Target, the rRNA methyltransferase RlmH from Helicobacter bilis: MQYYSKACKGFGATLSFFNLFNKKIQEAQKQDSNIAKQSYTMAFSKYLDKQSVLLDAEGEKLTSIGFSRMIESYSTQSGIIKFFIAGAFGFEKEVLEQHKTISLSTLTFSHEIAKIVLVEQIYRSLSIINKHPYHKL

Starting minibinder, 76 residues: SEEEEELEEVIEELEEEFGADVFLKKDGKHIRVVVIWMFDNEEGTAVVIKIINKNSLKEVIEELKEFIELLEEMMQ

Backbone model:
Amino acid sequence: MQYYSKACKGFGATLSFFNLFNKKIQEAQKQDSNIAKQSYTMAFSKYLDKQSVLLDAEGEKLTSIGFSRMIESYSTQSGIIKFFIAGAFGFEKEVLEQHKTISLSTLTFSHEIAKIVLVEQIYRSLSIINKHPYHKL
Amino acid sequence: SEEEEELEEVIEELEEEFGADVFLKKDGKHIRVVVIWMFDNEEGTAVVIKIINKNSLKEVIEELKEFIELLEEMMQ
Repeated sequence: MQYYSKACKGFGATLSFFNLFNKKIQEAQKQDSNIAKQSYTMAFSKYLDKQSVLLDAEGEKLTSIGFSRMIESYSTQSGIIKFFIAGAFGFEKEVLEQHKTISLSTLTFSHEIAKIVLVEQIYRSLSIINKHPYHKL
Repeated sequence: SEEEEELEEVIEELEEEFGADVFLKKDGKHIRVVVIWMFDNEEGTAVVIKIINKNSLKEVIEELKEFIELLEEMMQ
């Protein structure tokens, strides 16, 4: 096995890696005019479909195990799941009504904290899925 | 092998060009790959996950290349 799964790494290592990833994209955009032509504004509304999950305070609240079951169910279907966190003004009500919505907590999180919590739950889910016998609790 | 080298090249493209995080686990014949990609813009944040469960490197490579096409579309 040449590669290790990072799914078993701790919370701090996960957050650090994700922050470095964002920094690398920003640096690449600054350093090459051809790469700068590929610097994009993503219009995520075009990609909202049955594989999309919106984060909203009034969405379905999941336990860590419930979240991992959701992730696992997509692995046996299309293999793609898309999470969307709206900017400062949130999603339109009509959009929320048309798509699956989840809530990370009863607490209100800033956009940046919501990203961190989402990534933590994703990596926790991967750990649970990879250690299925260990997470039967 | 040539498939292992091709897999490494596709993973490197995902990591370097798209900034994705890639996890590979091989358990006997089963190969699991998880790709996590995040993109921020003024409308919000997307986190896209590709999960591949296959028994052949060739199939994994094909799935990853199709996923790269999706990411290219989303970045336009």

The binder's third strand paired with the target backbone at G79, I81, F83 and I85. Binder side chains covered a hydrophobic helical face formed by target L118, I122, Y123 and L126, while a binder loop and the second helix reached target F44 and Y47, respectively.

All structures and binding effects described here are computational predictions, not measurements. Each design was built on and compared with the baseline, the best design up to that point.

## Design 1: K25F, A46L, I49P

These replacements likely made the binder much looser than the baseline. F25 and L46 gained contacts, but position 49 lost its backbone hydrogen bond to target I81, and binder I51 lost its bond to target G79. Proline lacks an amide hydrogen and probably disrupted the strand pairing.

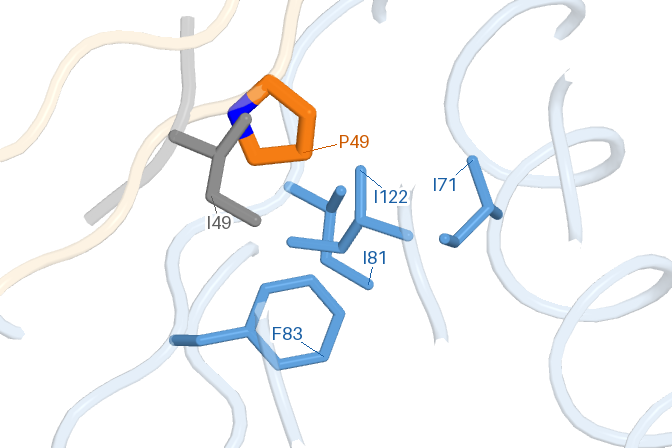
I49P (old side chain gray, new orange) beside target I71, I81, F83 and I122 (blue). Dashes in these pictures mark polar contacts in a single prediction; the text follows the consensus of the predictions, so the two can differ.

## Design 2: D40H, I51F

This variant looked like a better binder in the model and became the baseline. F51, on the third strand, kept its backbone bond and added contacts with target I71, G79 and L126, suggesting that the ring filled this largely nonpolar patch better. H40 traded a salt bridge with target K115 for contact with H111. Neither replacement was tested alone.

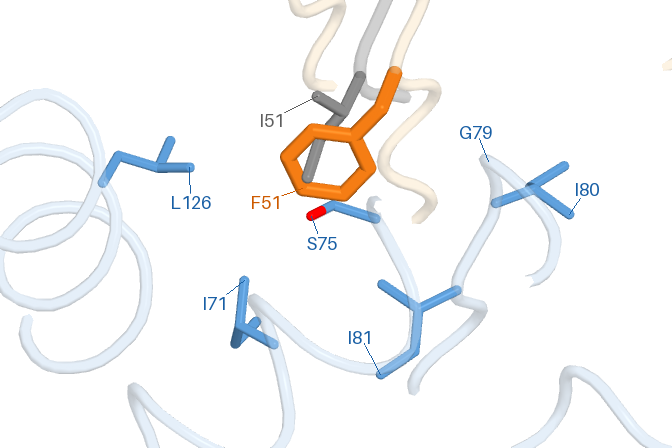
I51F among target I71, S75, G79 and L126.

## Design 3: H40D, L71P

The predicted verdict on this pair was detrimental. D40 regained the salt bridge with target K115 but lay near the negatively charged E112. P71 had no stable target contact, yet may have distorted the second helix, which lost contacts with target I80 and Y47.

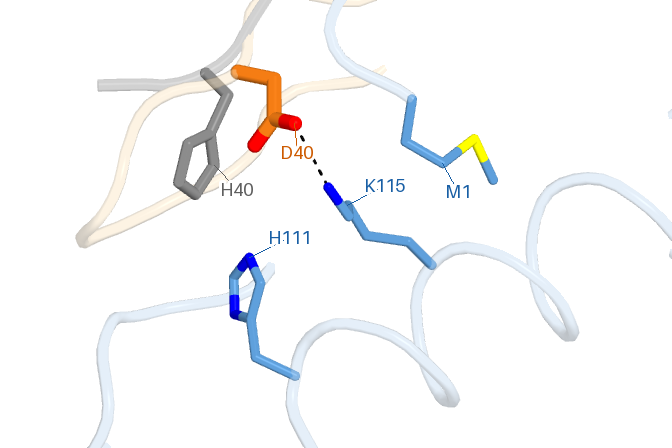
H40D, superimposed, near target H111 and K115.

## Design 4: E42R, E43D

These loop replacements left predicted binding about as tight as the baseline's, and were not retained. Position 42 still only grazed target G87, perhaps explaining its tolerance of charge reversal here. D43 kept the backbone bond to G87 and added contacts with target F44, without evident benefit.

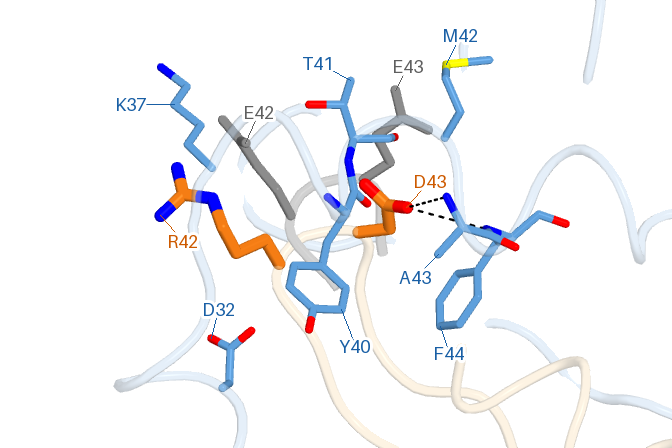
E43D and E42R near target Y40, A43 and F44.

## Design 5: G19D, I49V, F51N

The variant was modelled as a worse binder. N51 hydrogen-bonded to target S75 but gave up the ring's packing against I71 and L126. Because V49 preserved its contacts and D19 made no lasting ones, the lost hydrophobic packing was the likeliest cause.

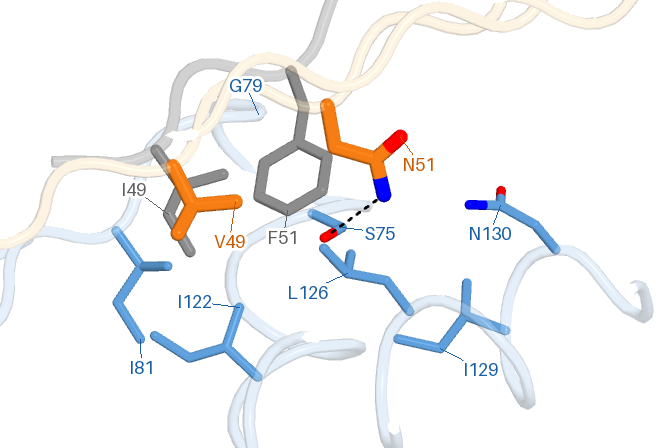
F51N and I49V beside target S75, I81, I122 and L126.

## Design 6: F23L, V34K, G44R

The computed effect was strongly detrimental. L23, on the first strand, lost contact with target Y123. K34 bonded to target N130 but brought charge beside hydrophobic L126, and R44 placed a bulky side chain against target A43 and F44. Any of the three could have contributed.

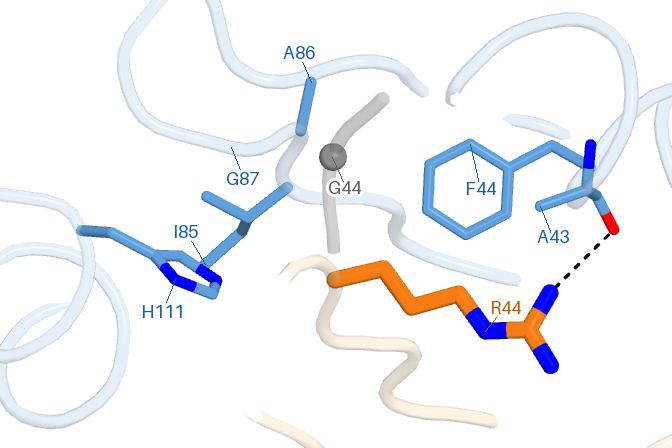
G44R near target A43, F44 and G87.

## Design 7: G19N, F23W, M38K

Together these made predicted binding neither tighter nor looser, so the baseline stood. W23 kept target Y123 and reached L126 and Y134. K38 bonded to the target backbone at T14 and F18, while N19 brushed the same segment. Contacts lost with target I71, I80 and H111 may have offset these gains.

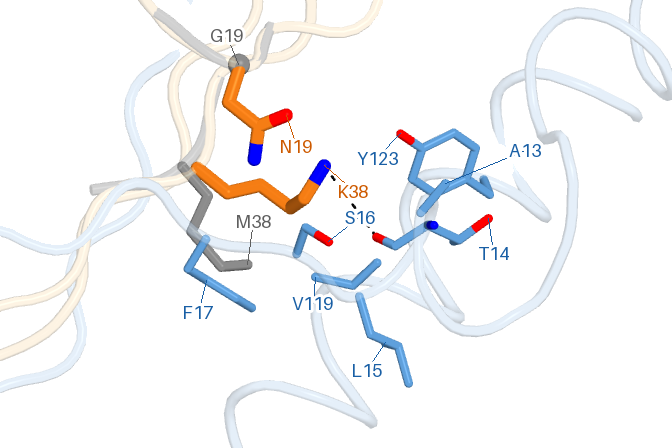
M38K and G19N, superimposed, near target T14, F17 and V119.

## Design 8: E43A, F51Y, L70V

This variant looked worse than the baseline in the prediction. A43 gained packing against target Y40 and F44, but Y51 lost target I71 and L126, and the shorter V70 lost target Y47. The tyrosine hydroxyl may have suited the nonpolar patch poorly.

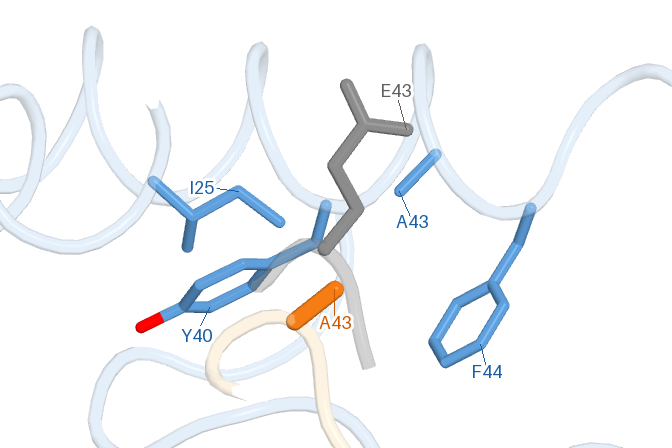
E43A, superimposed, near target Y40, A43 and F44.

## Design 9: V48G, E73D

The predicted verdict was strongly detrimental. G48 gave up valine's packing against target I80 and K82, and probably made the pairing strand too flexible. On the second helix, D73 lost the backbone hydrogen bond to target Y47.

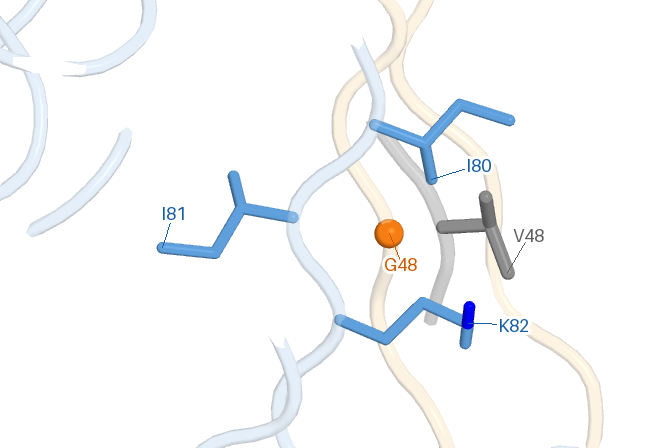
V48G opposite target I80, I81 and K82.

## Design 10: G19S, D21Q, E42K

These replacements were predicted to loosen binding greatly. Q21, on the first strand, still hydrogen-bonded to target Y123, while loop residues S19 and K42 made only glancing contact. The contacts did not explain the loss.

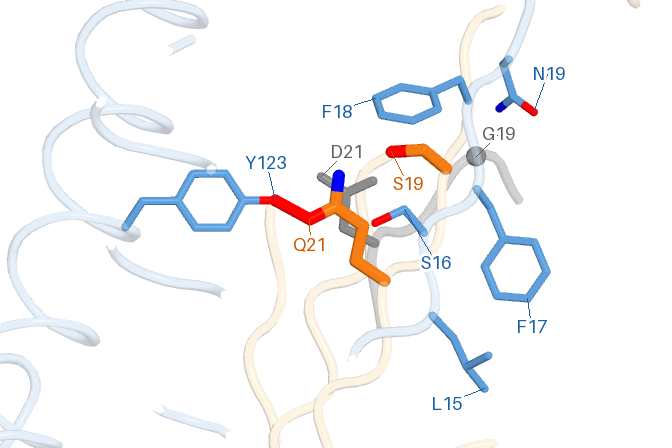
D21Q and G19S, superimposed, near target F17 and Y123.

## Design 11: G19Q, K25S, N41Y

The modelled variant appeared to be a worse binder. S25 reached target P133 and Y134, Y41 kept target F44, and Q19 had no stable partner. As the binder shifted, however, its I36 and V47 lost target L126 and I122, respectively, possibly weakening the hydrophobic centre.

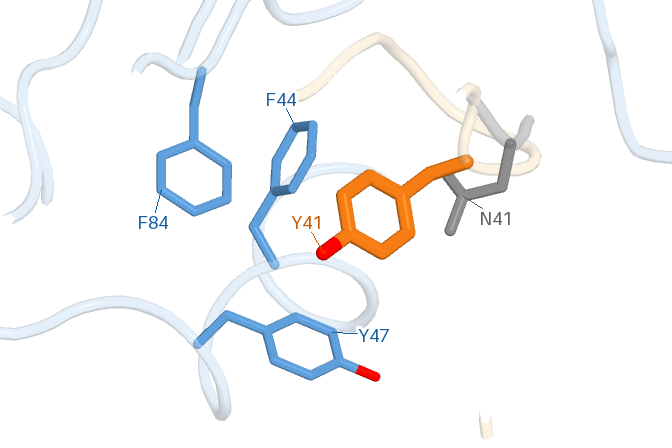
N41Y, superimposed, near target F44, Y47 and F84.

## Design 12: E43F, T45Q, K50E

This combination was computed to be highly detrimental. F43 met target S39 and A43 but lost the backbone bond to G87, and Q45 lost threonine's hydrogen bond to target H111. These losses plausibly outweighed new packing, including that of E50 against target I80.

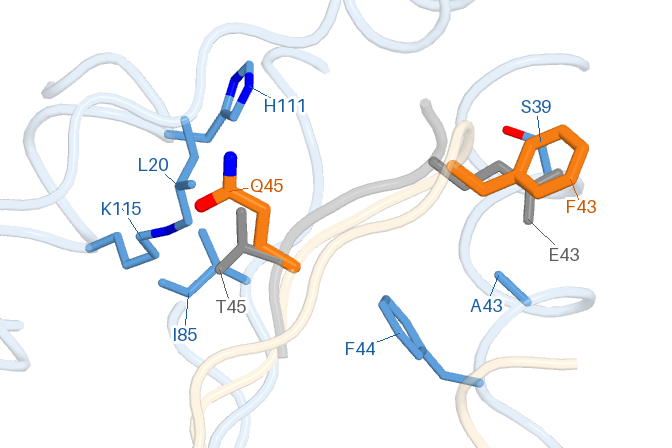
E43F and T45Q, superimposed, near target S39, A43, H111 and K115.

## Design 13: A20E, E43H, A46P

These replacements likely produced a far looser binder. E20 only skimmed the target, and H43 kept its backbone bond to target G87. P46 still touched target F44 and F84, but neighbouring binder V47 lost target I122, suggesting that proline strained the third strand.

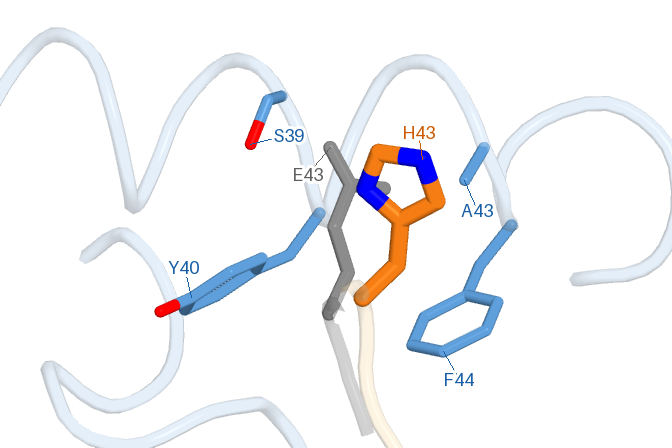
E43H, superimposed, near target S39, Y40 and A43.

## Design 14: M38Q, H40D, E42G

In the model, this variant bound worse than the baseline. On the second strand, Q38 contacted target K115 and V119, and D40 restored the K115 salt bridge; G42 had no stable contact. Third-strand packing losses involving target I71 and I122 may have outweighed these gains.

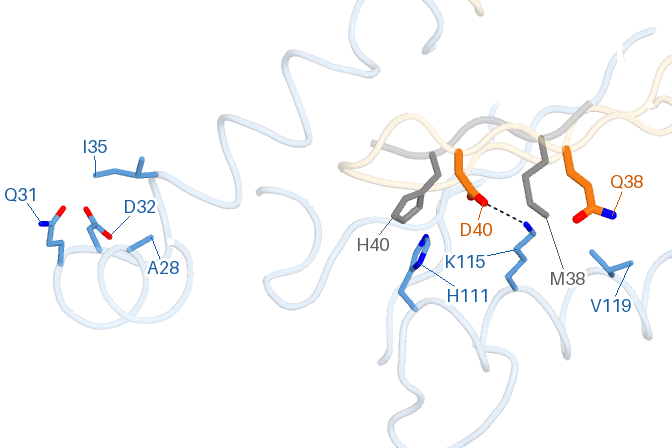
H40D and M38Q beside target H111, K115 and V119.

## Design 15: F39Y, V48I, I49E

The predicted effect was severely detrimental. No reliable binding arrangement emerged, so new contacts could not be assigned. I49 had rested against target I81 and I122, and burying a charge there was a more plausible cause than the two conservative replacements.

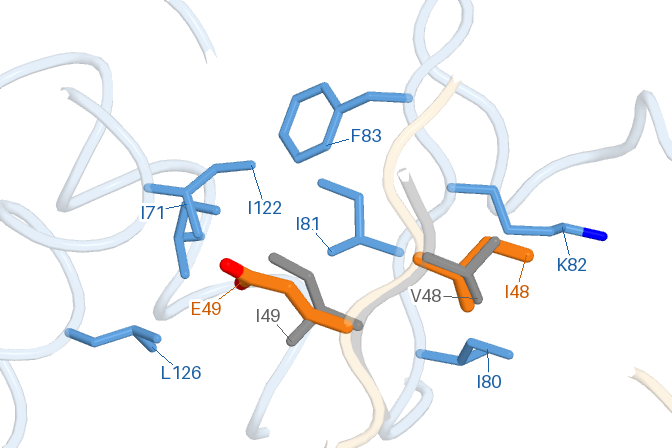
I49E and V48I, laid onto the baseline pose, near target I81, F83 and I122.

## Design 16: G19S, A46P, M74L

These replacements were expected to make binding much looser. P46 lost target F44, L74 lost target F84, and S19 made no lasting contact. As in design 13, binder V47 lost target I122, again implicating proline in the strand without isolating it.

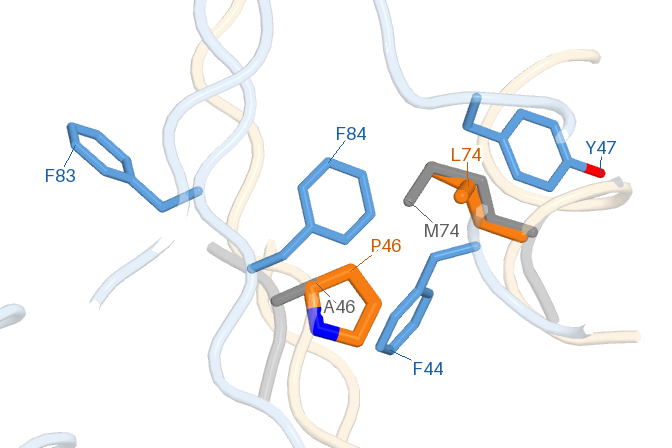
A46P and M74L, superimposed, near target F44, Y47 and F84.

## Design 17: F39R, T45L, V47M

This variant looked like a poorer binder in the prediction. L45 and M47 kept their backbone bonds and broadened their packing, but L45 could not hydrogen-bond to target H111, and R39 largely lost target F44. Extra hydrophobic bulk apparently did not compensate.

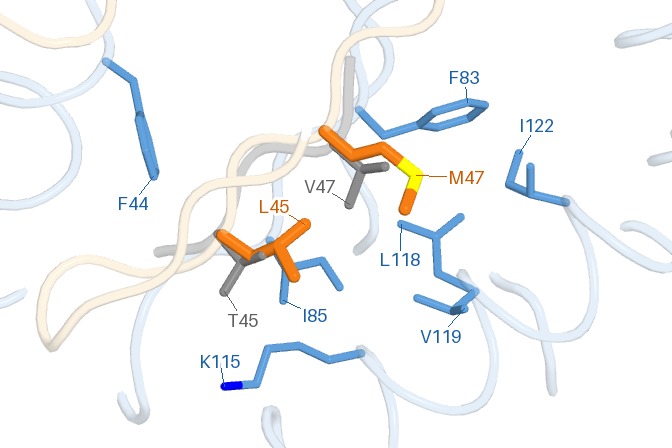
T45L and V47M beside target F83, I85, K115 and L118.

## Design 18: I36V, E43A, E73S

The computed verdict was beneficial, and all three replacements entered the baseline. A43 added packing against target Y40 and F44 while keeping its G87 bond; a small nonpolar residue plausibly suited these rings. S73 exchanged packing against target Y47 for a second hydrogen bond, and V36 kept target Y123 but lost L126. E43A had also appeared in the poorer design 8, so credit belonged to the combination.

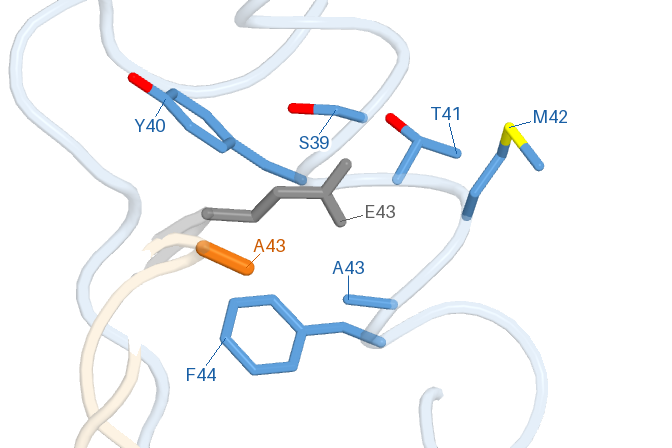
E43A beside target Y40 and F44.

## Design 19: F67L, L70P

This pair likely loosened binding relative to the new baseline. L67 lost contact with target I80, and binder M74 lost target F84. P70 made no stable contact and may have bent the second helix.

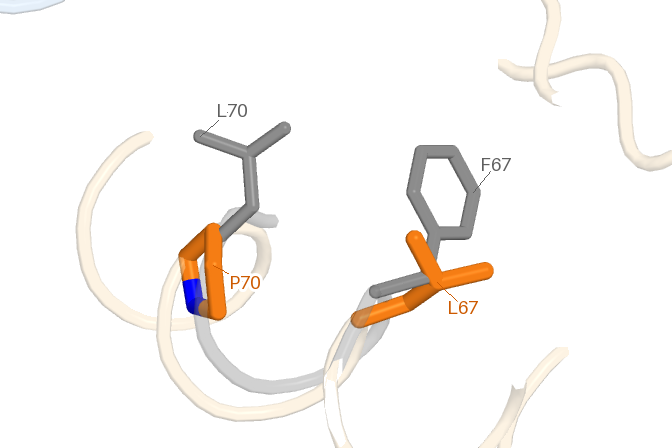
L70P and F67L, superimposed, with no target residue close enough to draw.

## Final design and target preferences

Design 18 was the best overall, carrying I36V, D40H, E43A, I51F and E73S: SEEEEELEEVIEELEEEFGADVFLKKDGKHIRVVVVWMFHNEAGTAVVIKFINKNSLKEVIEELKEFIELLESMMQ

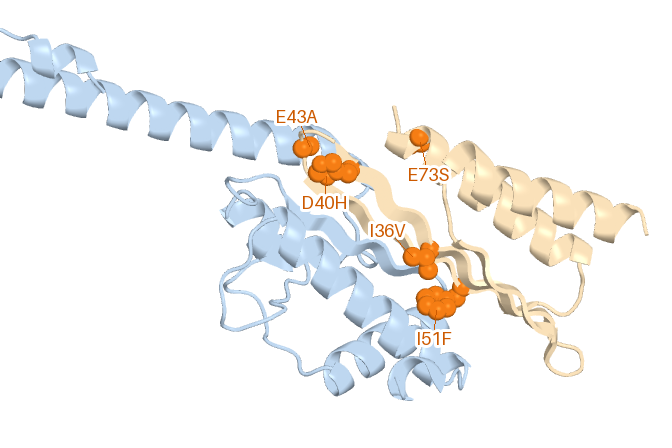
The final complex, with the target pale blue, the binder pale orange and changed side chains as orange spheres.

The predictions favored an unbroken series of backbone bonds from binder positions 43, 45, 47, 49 and 51 to target G87, I85, F83, I81 and G79. Along this stretch, they favored threonine at 45 for target H111, aliphatic residues at 47 to 49 for target L118, I122, I80 and I81, and phenylalanine at 51 near target S75 and L126.

Around the strand, the favored design held an aromatic residue at 23 and valines at 34 and 36 against target Y123 and L126, and alanine at 43 against target Y40 and F44. Its second helix presented F67 to target I80, and S73 and M74 to target Y47.

The predictions argued against proline in the pairing strand or second helix, glycine at 48, charge at 34 or 49, and polar groups at 51. A salt bridge to target K115 was unnecessary, and extra peripheral contacts did not reliably help. Because every design combined replacements, these single-position preferences remain inferences.